A minibinder against a Flavobacteriales association-domain protein

The binder covered a mixed surface of helix, strand and loop on its target, a calcium/calmodulin-dependent protein kinase II association-domain-containing protein from a Flavobacteriales bacterium. Aromatic side chains lay there among charged and polar ones. All structures and changes in binding described here came from computation, not experiment.

Target sequence: MENALKKWIDLVSVQDMDGVVGLYAEDGLLLGTFSDEIRQGKVKIREYFEFFLAKKPKASVSEYKIHIIDDKSFTINGFYDFEVDSQDGSRINSRARFTFVFQKQGEDFKILSHHSSVMP

Starting binder, 90 residues: SGRPLLRRPTPRERRRAERVRDRYYAAAARALNRARAEGRMRESAVIRLLGLLEYRYFRIMKAWARGEASLEETMDQLRAVTALFIARGR

Predicted complex (target, then binder):
């Protein structure tokens, strides 16, 4: 379960577009940190990561908690920190709250739903 | 909708639009950071609003690159969205 979060963190931190989008279910949902819309499906999710990965994020998890739903589903909830490019050329740090809903699809756990928001 | 796509931007046009976008971003950043410094806005809100503004610019520029908007429409949209975010700093 923790490895699923680590994989997302690592792929974001090296800007691996195909890798990170591949973690989502075909009908996965994303509410991205800097987006004002709900994105469903890999096409829409890839569009968001085109934007987000261009900021060259380095990500780390500060804390998390796991909620097991059943043998096929769990959530991971917590805070991650991003260091990203700002449009003015500086690097900024931003802490965000996340929830990932993982669902087993075949042999792999896929992200069914992902919410991310900047700390209040 | 049968509206035909417009021609794609040239590299020179893209660079010009990017320079305009960067100037607009700087103006919005100044307004929002002033609001933060004066205690009217939390730092987290400034980060959120500037991130959203960057996303809105990304969408505007992408539509133009796809031929879905003219250069004039793109410049108007960049200016209009920037004005909204500057106003959030007041």
């Amino acid at each position: 379960m923790e490895n699923a979060l680590k994989k997302w963190i690592d792929l974001v931190s090296v800007q691996d577009m195909d890798g990170v989008v591949g973690l989502y279910a075909e009908d996965g949902l994303l509410l991205g940190t800097f987006s004002d819309e709900i994105r469903q499906g890999k096409v829409k999710i890839r569009e968001y990561f085109e934007f987000f990965l261009a900021k060259k994020p380095k990500a780390s998890v500060s804390e998390y908690k796991i909620h097991i739903i059943d043998d096929k589903s769990f959530t991971i909830n917590g805070f991650y920190d991003f260091e990203v490019d700002s449009q003015d050329g500086s690097r900024i740090n931003s802490r965000a709250r996340f929830t990932f809903v993982f669902q087993k699809q075949g042999e792999d756990f896929k992200i069914l739903s992902h919410h991310s928001s900047v700390m209040p | 909708s049968g509206r035909p796509l417009l021609r794609r931007p040239t590299p020179r046009e893209r660079r010009r639009a990017e320079r305009v976008r960067d100037r607009y971003y700087a103006a919005a950043a100044r307004a929002l950071n002033r609001a933060r410094a004066e205690g009217r806005m939390r730092e987290s809100a400034v980060i959120r609003l500037l991130g959203l503004l960057e996303y809105r610019y990304f969408r505007i520029m992408k539509a133009w690159a796809r031929g879905e908007a003219s250069l004039e429409e793109t410049m108007d949209q960049l200016r209009a969205v920037t004005a909204l975010f500057i106003a959030r700093g007041r």

The binder's second helix made most of the contacts, lying across the target's Glu47, Glu50, Phe51 and Lys55, the loop around Ser35, and the chain end at Val118 to Pro120. Its first helix reached the target's Ser86 and Gln87. Each candidate carried one substitution in the binder and was compared with the reference, meaning the best design up to that point.

Y55F, in the second helix, greatly improved predicted binding. The binder's Tyr55 had rested against the target's Ser35 and Phe51 and hydrogen-bonded to Arg39. Phenylalanine gave up that bond but packed against all three, and against the target's Tyr48 as well. Removing the hydroxyl may have let the ring settle better among these neighbours. Although the binder's Arg66 lost its salt bridge to the target's Glu47, this candidate became the reference.

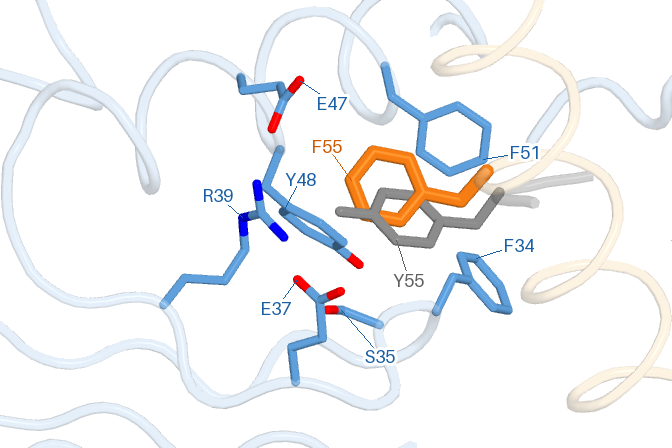
Y55F, with the old side chain in gray, the new one in orange and target residues, including Ser35, Arg39, Tyr48 and Phe51, in blue. Only one of the repeated predictions is pictured each time, with dashes for its possible hydrogen bonds; the text goes by what most predictions agree on, which may be fewer bonds.

With R19A, in the first helix, predicted affinity was lower. Neither arginine nor alanine made a lasting contact with the target, so the interface offered no explanation. The arginine may have mattered to the binder's own structure or overall charge.

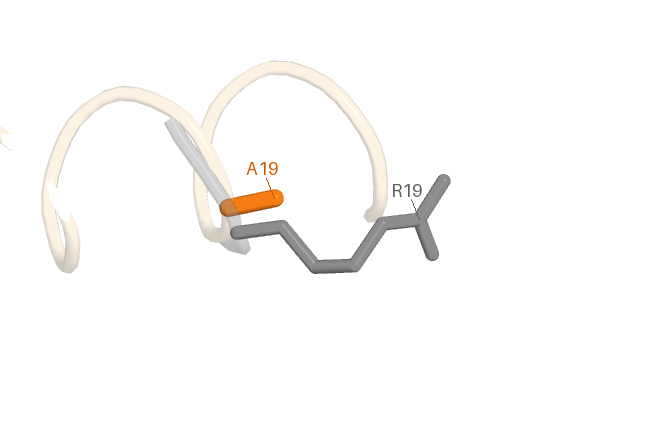
R19A, with no target residue near enough to be drawn.

R48H left predicted binding essentially unchanged. The binder's Arg48, in the second helix, had only grazed the target's Phe34 and Val118. Histidine packed against Val118 and hydrogen-bonded to the backbone of the target's Thr33, while the binder's Leu52 lost contact with the target's Asp36. Gains and losses may have cancelled, and arginine stayed.

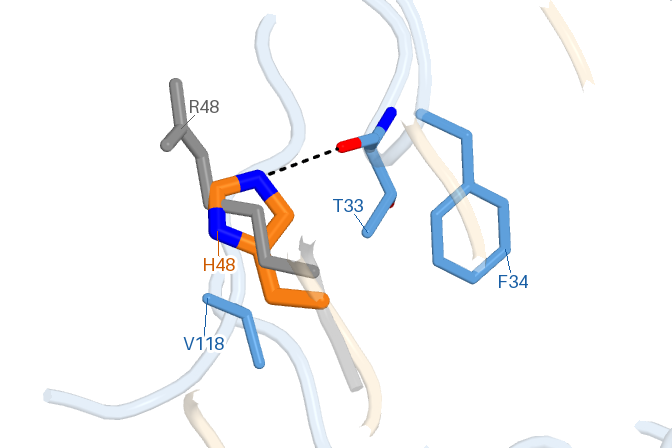
R48H beside the target's Thr33, Phe34 and Val118.

The F58P candidate was far inferior by the score. The binder's Phe58 had lain against Glu50 and Phe51 on the target's helix, and with proline no reliable bound arrangement emerged. Proline removes the aromatic ring and cannot donate the backbone hydrogen bond that a helix needs, so it probably disturbed both the contact and the second helix itself.

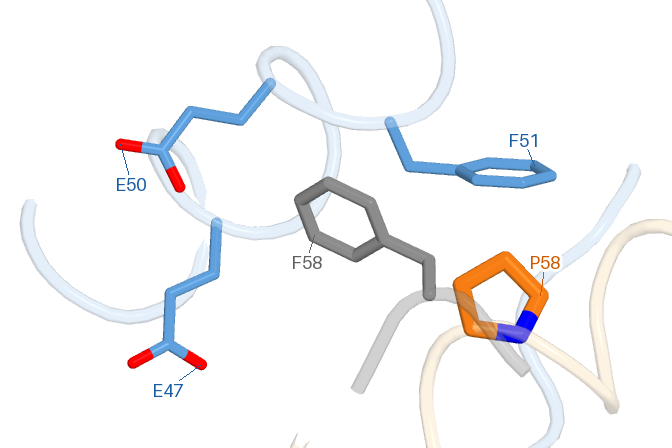
F58P with the target's Glu47, Glu50 and Phe51.

I47V was expected to hurt binding. The binder's Ile47, also in the second helix, had brushed the target's Phe34, Ile92, Asn93 and Ser94. Valine, one carbon smaller, reached only Phe34 and Ser94. Light as these contacts were, the extra nonpolar bulk seemed to be useful.

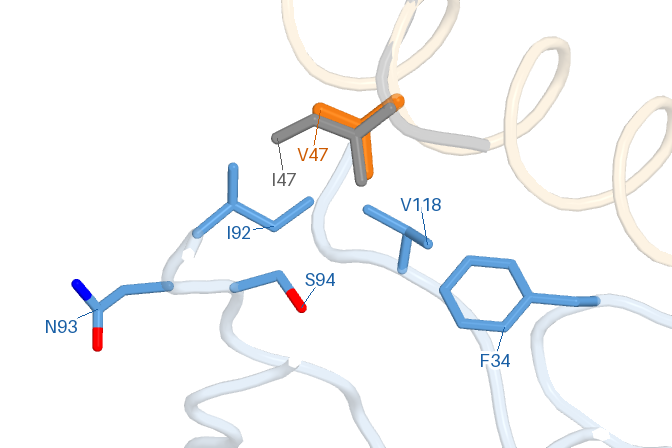
I47V among the target's Phe34, Ile92, Asn93, Ser94 and Val118.

Predicted affinity was much lower with I47Q at the same position. Glutamine kept only faint contact with the target's Phe34 and Ile92, a pair likely to suit a hydrocarbon better than a polar amide. More distant contacts changed too. The binder's Glu54 left the target's Gln87, its Lys62 lost a salt bridge to the target's Glu47, and its Arg59 came near the target's like-charged Lys44.

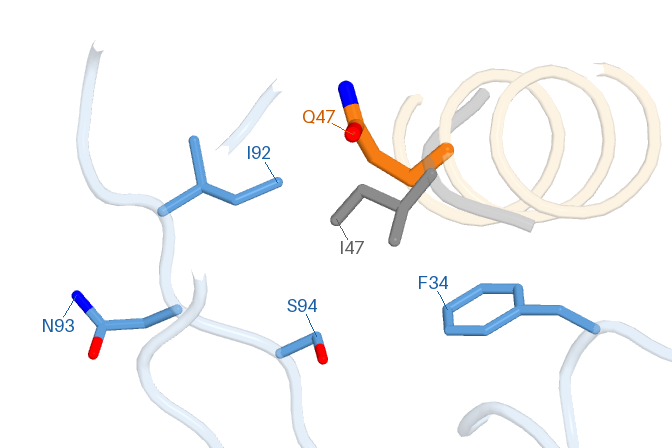
I47Q with the target's Phe34, Ile92, Asn93 and Ser94.

Y25K, in the first helix, scored about level with the reference and was not kept. The binder's Tyr25 had hydrogen-bonded to the target's Ser86 and leaned on Gln87, whereas lysine retained only the Gln87 contact. The binder's Ile47 gained packing on the target's Val118, while its Ser44 and Lys62 lost their bonds to the target's Met119 and Glu47, respectively. A long side chain lying along Gln87 was apparently enough here.

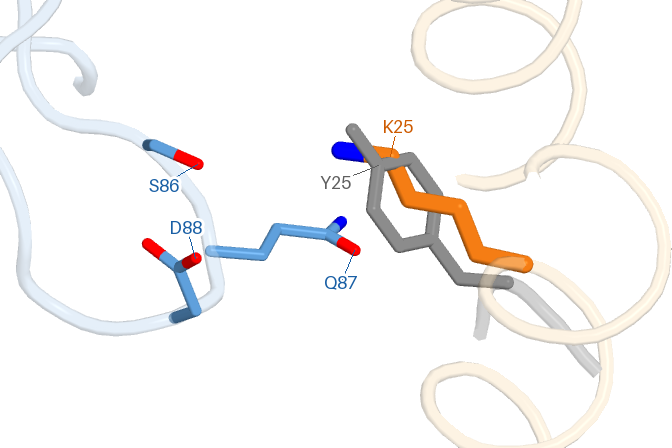
Y25K next to the target's Ser86, Gln87 and Asp88.

For F55N, predicted binding was roughly unchanged. Of the four target residues that the binder's Phe55 had touched, Ser35, Arg39, Tyr48 and Phe51, asparagine reached only the last. The target's Glu47 also switched salt-bridge partners, from the binder's Lys62 to its Arg66. The contacts did not explain why losing so much packing cost so little, but they suggested that a ring was not essential. Phenylalanine remained in the reference.

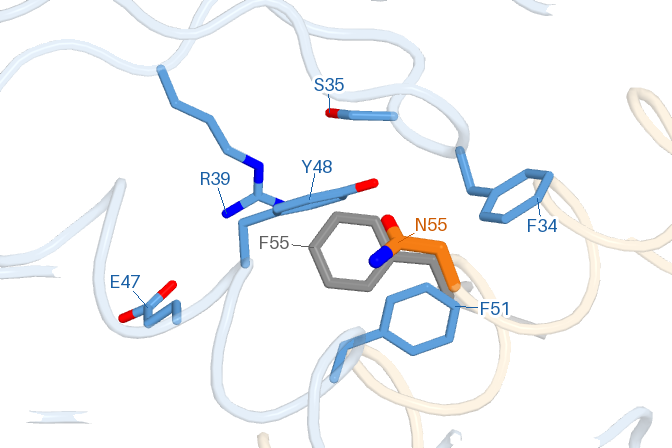
F55N with target residues including Ser35, Arg39, Tyr48 and Phe51.

E54Q sharply reduced predicted binding. From the second helix, the binder's Glu54 had packed against the target's Phe51 and Gln87 and formed a salt bridge with its Lys55. With glutamine, the binder could not be placed on the target with confidence. Glutamine has nearly the shape of glutamate without the charge, which pointed to the salt bridge as an important anchor.

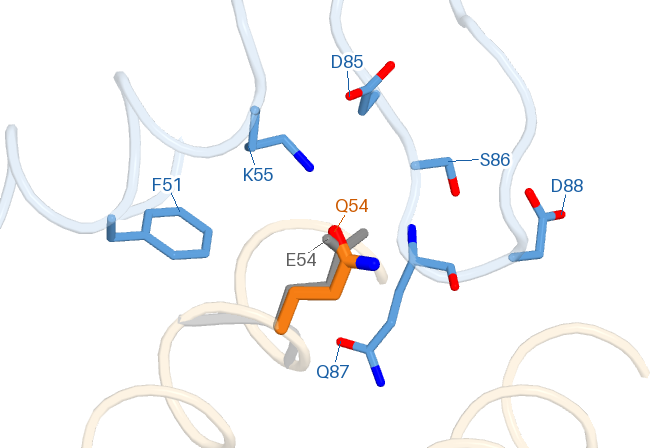
E54Q, laid onto the earlier design's pose, near the target's Phe51, Lys55 and Gln87.

The substitution S44R was expected to hurt considerably. The binder's Ser44, in the second helix, had hydrogen-bonded to the backbone of the target's Met119. Arginine lost that bond and lay against Met119 and Pro120 instead. A long, charged side chain may have been hard to accommodate so close to the end of the target's chain.

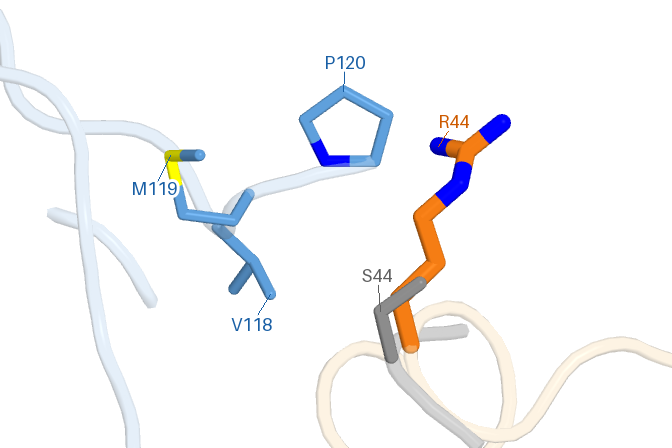
S44R beside the target's Val118, Met119 and Pro120.

F58W was inferior by the score. Tryptophan preserved the contacts that the binder's Phe58 had made with the target's Glu50 and Phe51, and added one with the target's Glu47. Touching more of the target therefore brought no benefit, perhaps because the larger ring fitted less comfortably against its helix.

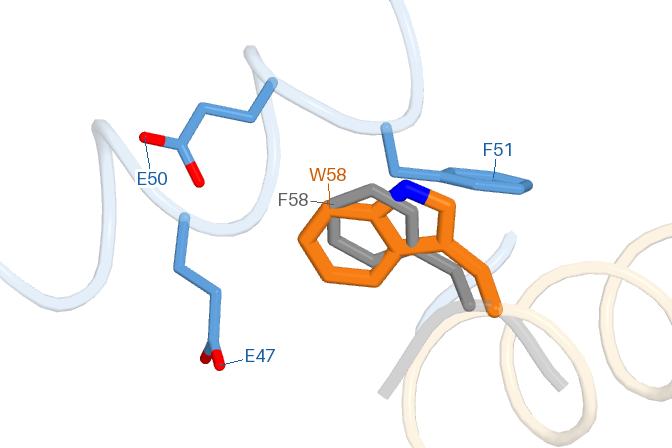
F58W against the target's Glu47, Glu50 and Phe51.

With F58I, predicted affinity was far lower. The packing of the binder's Phe58 on the target's Glu50 and Phe51 gave way to a complex too uncertain to interpret. Isoleucine is hydrophobic, but it is branched rather than flat. Together with proline and tryptophan, it suggested that this spot needed an aromatic ring, preferably the size of phenylalanine's.

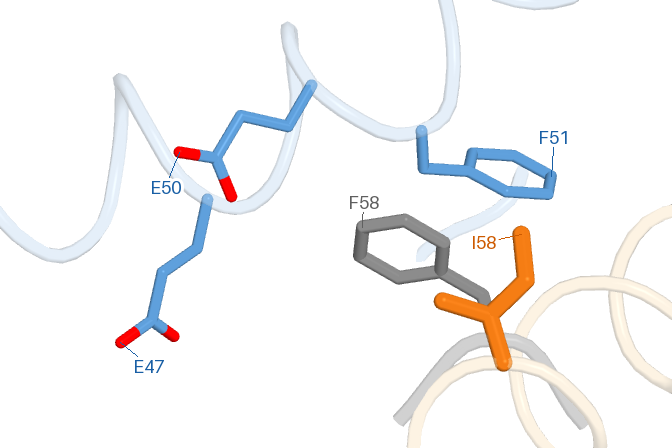
F58I with the target's Glu47, Glu50 and Phe51.

Predicted binding was heavily reduced by E54W. As with glutamine, no trustworthy arrangement of the two chains was found. Tryptophan offered plenty of surface for the target's Phe51 and Gln87, but could not reproduce the salt bridge from the binder's Glu54 to the target's Lys55. Both replacements removed the negative charge, making that the likeliest shared cause.

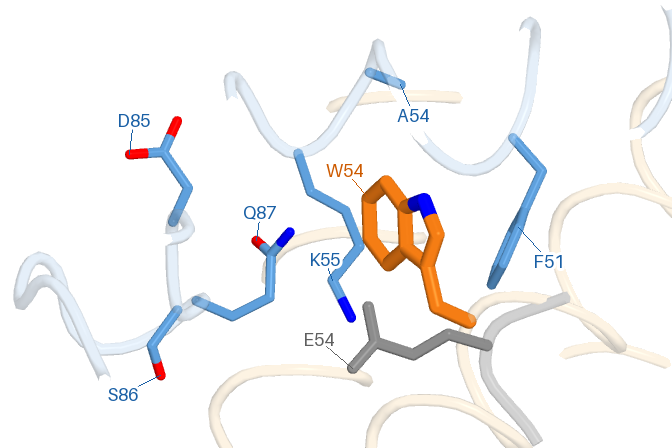
E54W among target residues including Phe51, Lys55, Ser86 and Gln87.

S44G made little difference to predicted affinity, and serine was retained. Glycine could not make the serine's hydrogen bond to the backbone of the target's Met119 and merely skimmed Val118, Met119 and Pro120, while the binder's Ile47 gained packing on the target's Ser94. Since glycine and arginine both lost the bond and only arginine was penalized, small size probably mattered more than the bond.

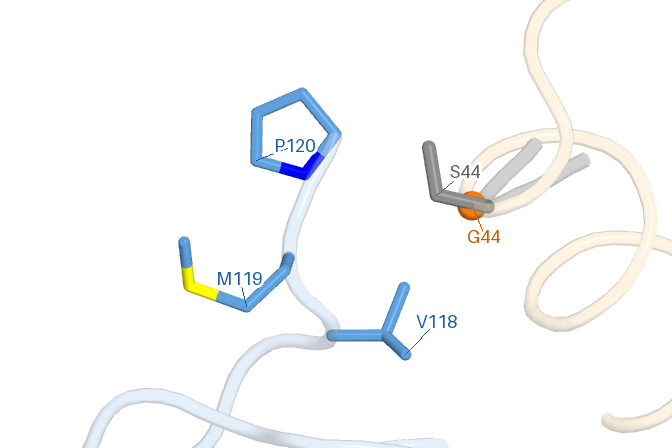
S44G near the target's Val118, Met119 and Pro120.

F55V proved much inferior by the score. Where the binder's Phe55 had nestled against the target's Ser35, Arg39, Tyr48 and Phe51, valine yielded no dependable model of the complex. Size alone could not account for this, because the similarly small asparagine had been tolerated. Valine branches right next to the backbone, which may have suited the helix or the site poorly.

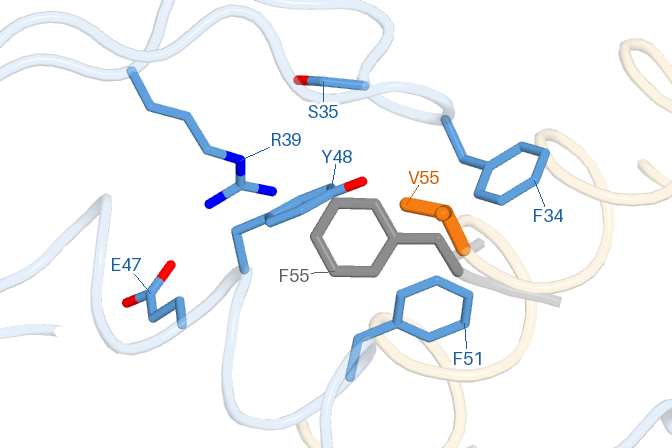
F55V with target residues including Ser35, Arg39, Tyr48 and Phe51.

A29K, in the first helix, was expected to help. The binder's Ala29 had made no persistent contact, but lysine reached the target's Asp88 and formed a salt bridge. The binder's Arg21 also came to rest on the target's Gln87, and its Glu54 gained packing on the target's Ser86 and a hydrogen bond to the Gln87 backbone. The new charge pair may have drawn this whole loop closer. This candidate became the reference.

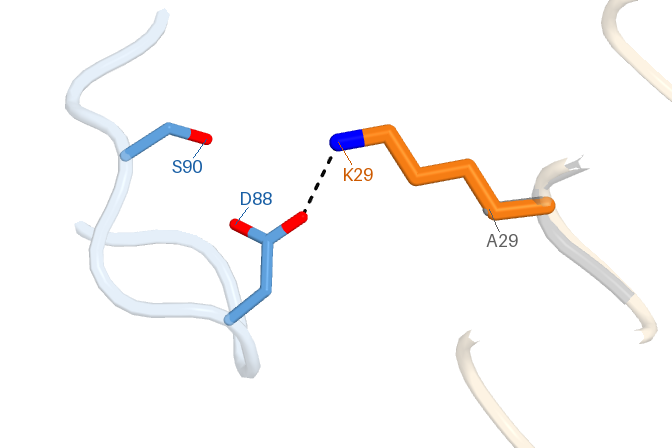
A29K beside the target's Asp88 and Ser90.

F55I, made on the reference carrying Lys29, lowered predicted affinity. Isoleucine kept the contacts with the target's Tyr48 and Phe51 but missed Ser35 and Arg39. The binder's Leu52 and Arg59 lost their packing on the target's Phe34 and Glu47, respectively, and its Ser44 traded packing on the target's Pro120 for a hydrogen bond to that residue's backbone. Isoleucine shares valine's branching, which again looked unfavorable, though its extra reach may have softened the loss.

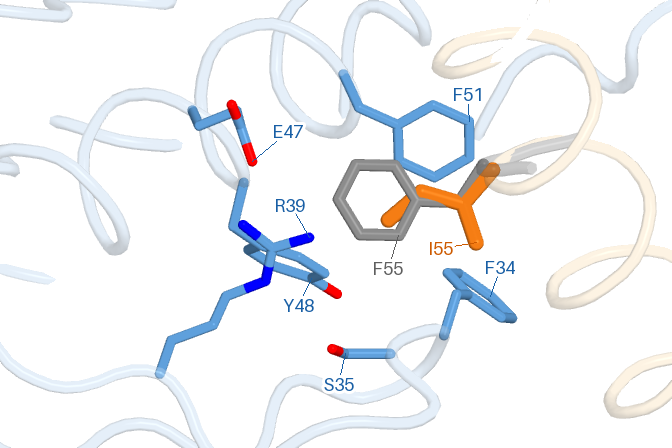
F55I with target residues including Ser35, Arg39, Tyr48 and Phe51.

The best design overall was Y55F+A29K. It was far superior to the starting binder by the score, and its interface was predicted with confidence.

Final binder: SGRPLLRRPTPRERRRAERVRDRYYAAAKRALNRARAEGRMRESAVIRLLGLLEFRYFRIMKAWARGEASLEETMDQLRAVTALFIARGR

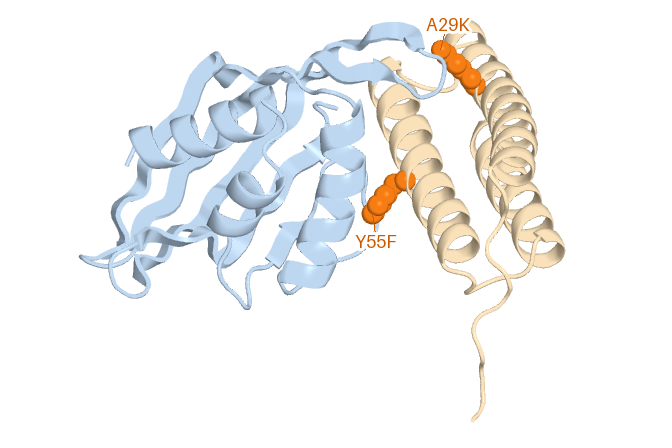
The whole final complex, with the target in pale blue, the binder in pale orange and the side chains that differ from the start as orange spheres.

The predictions favored a binder whose second helix gathered three residues around the target's Phe51: a glutamate at 54 to pair with the target's Lys55, and phenylalanines at 55 and 58. They also favored a small residue at binder position 44, isoleucine at 47, arginine over alanine at 19, and a lysine at 29 to meet the target's Asp88. The binder's Arg56, Arg59 and Lys62 formed further salt bridges with the target's Asp36, Glu37, Glu47 and Glu50, though none of the three was varied. Binder positions 25 and 48 each tolerated the one alternative tried, and 55 accepted asparagine.

The choices to avoid in the binder, by these predictions, were an uncharged residue at 54, tyrosine, valine or isoleucine at 55, a non-aromatic or oversized residue at 58, a long charged side chain at 44, and a smaller or polar one at 47.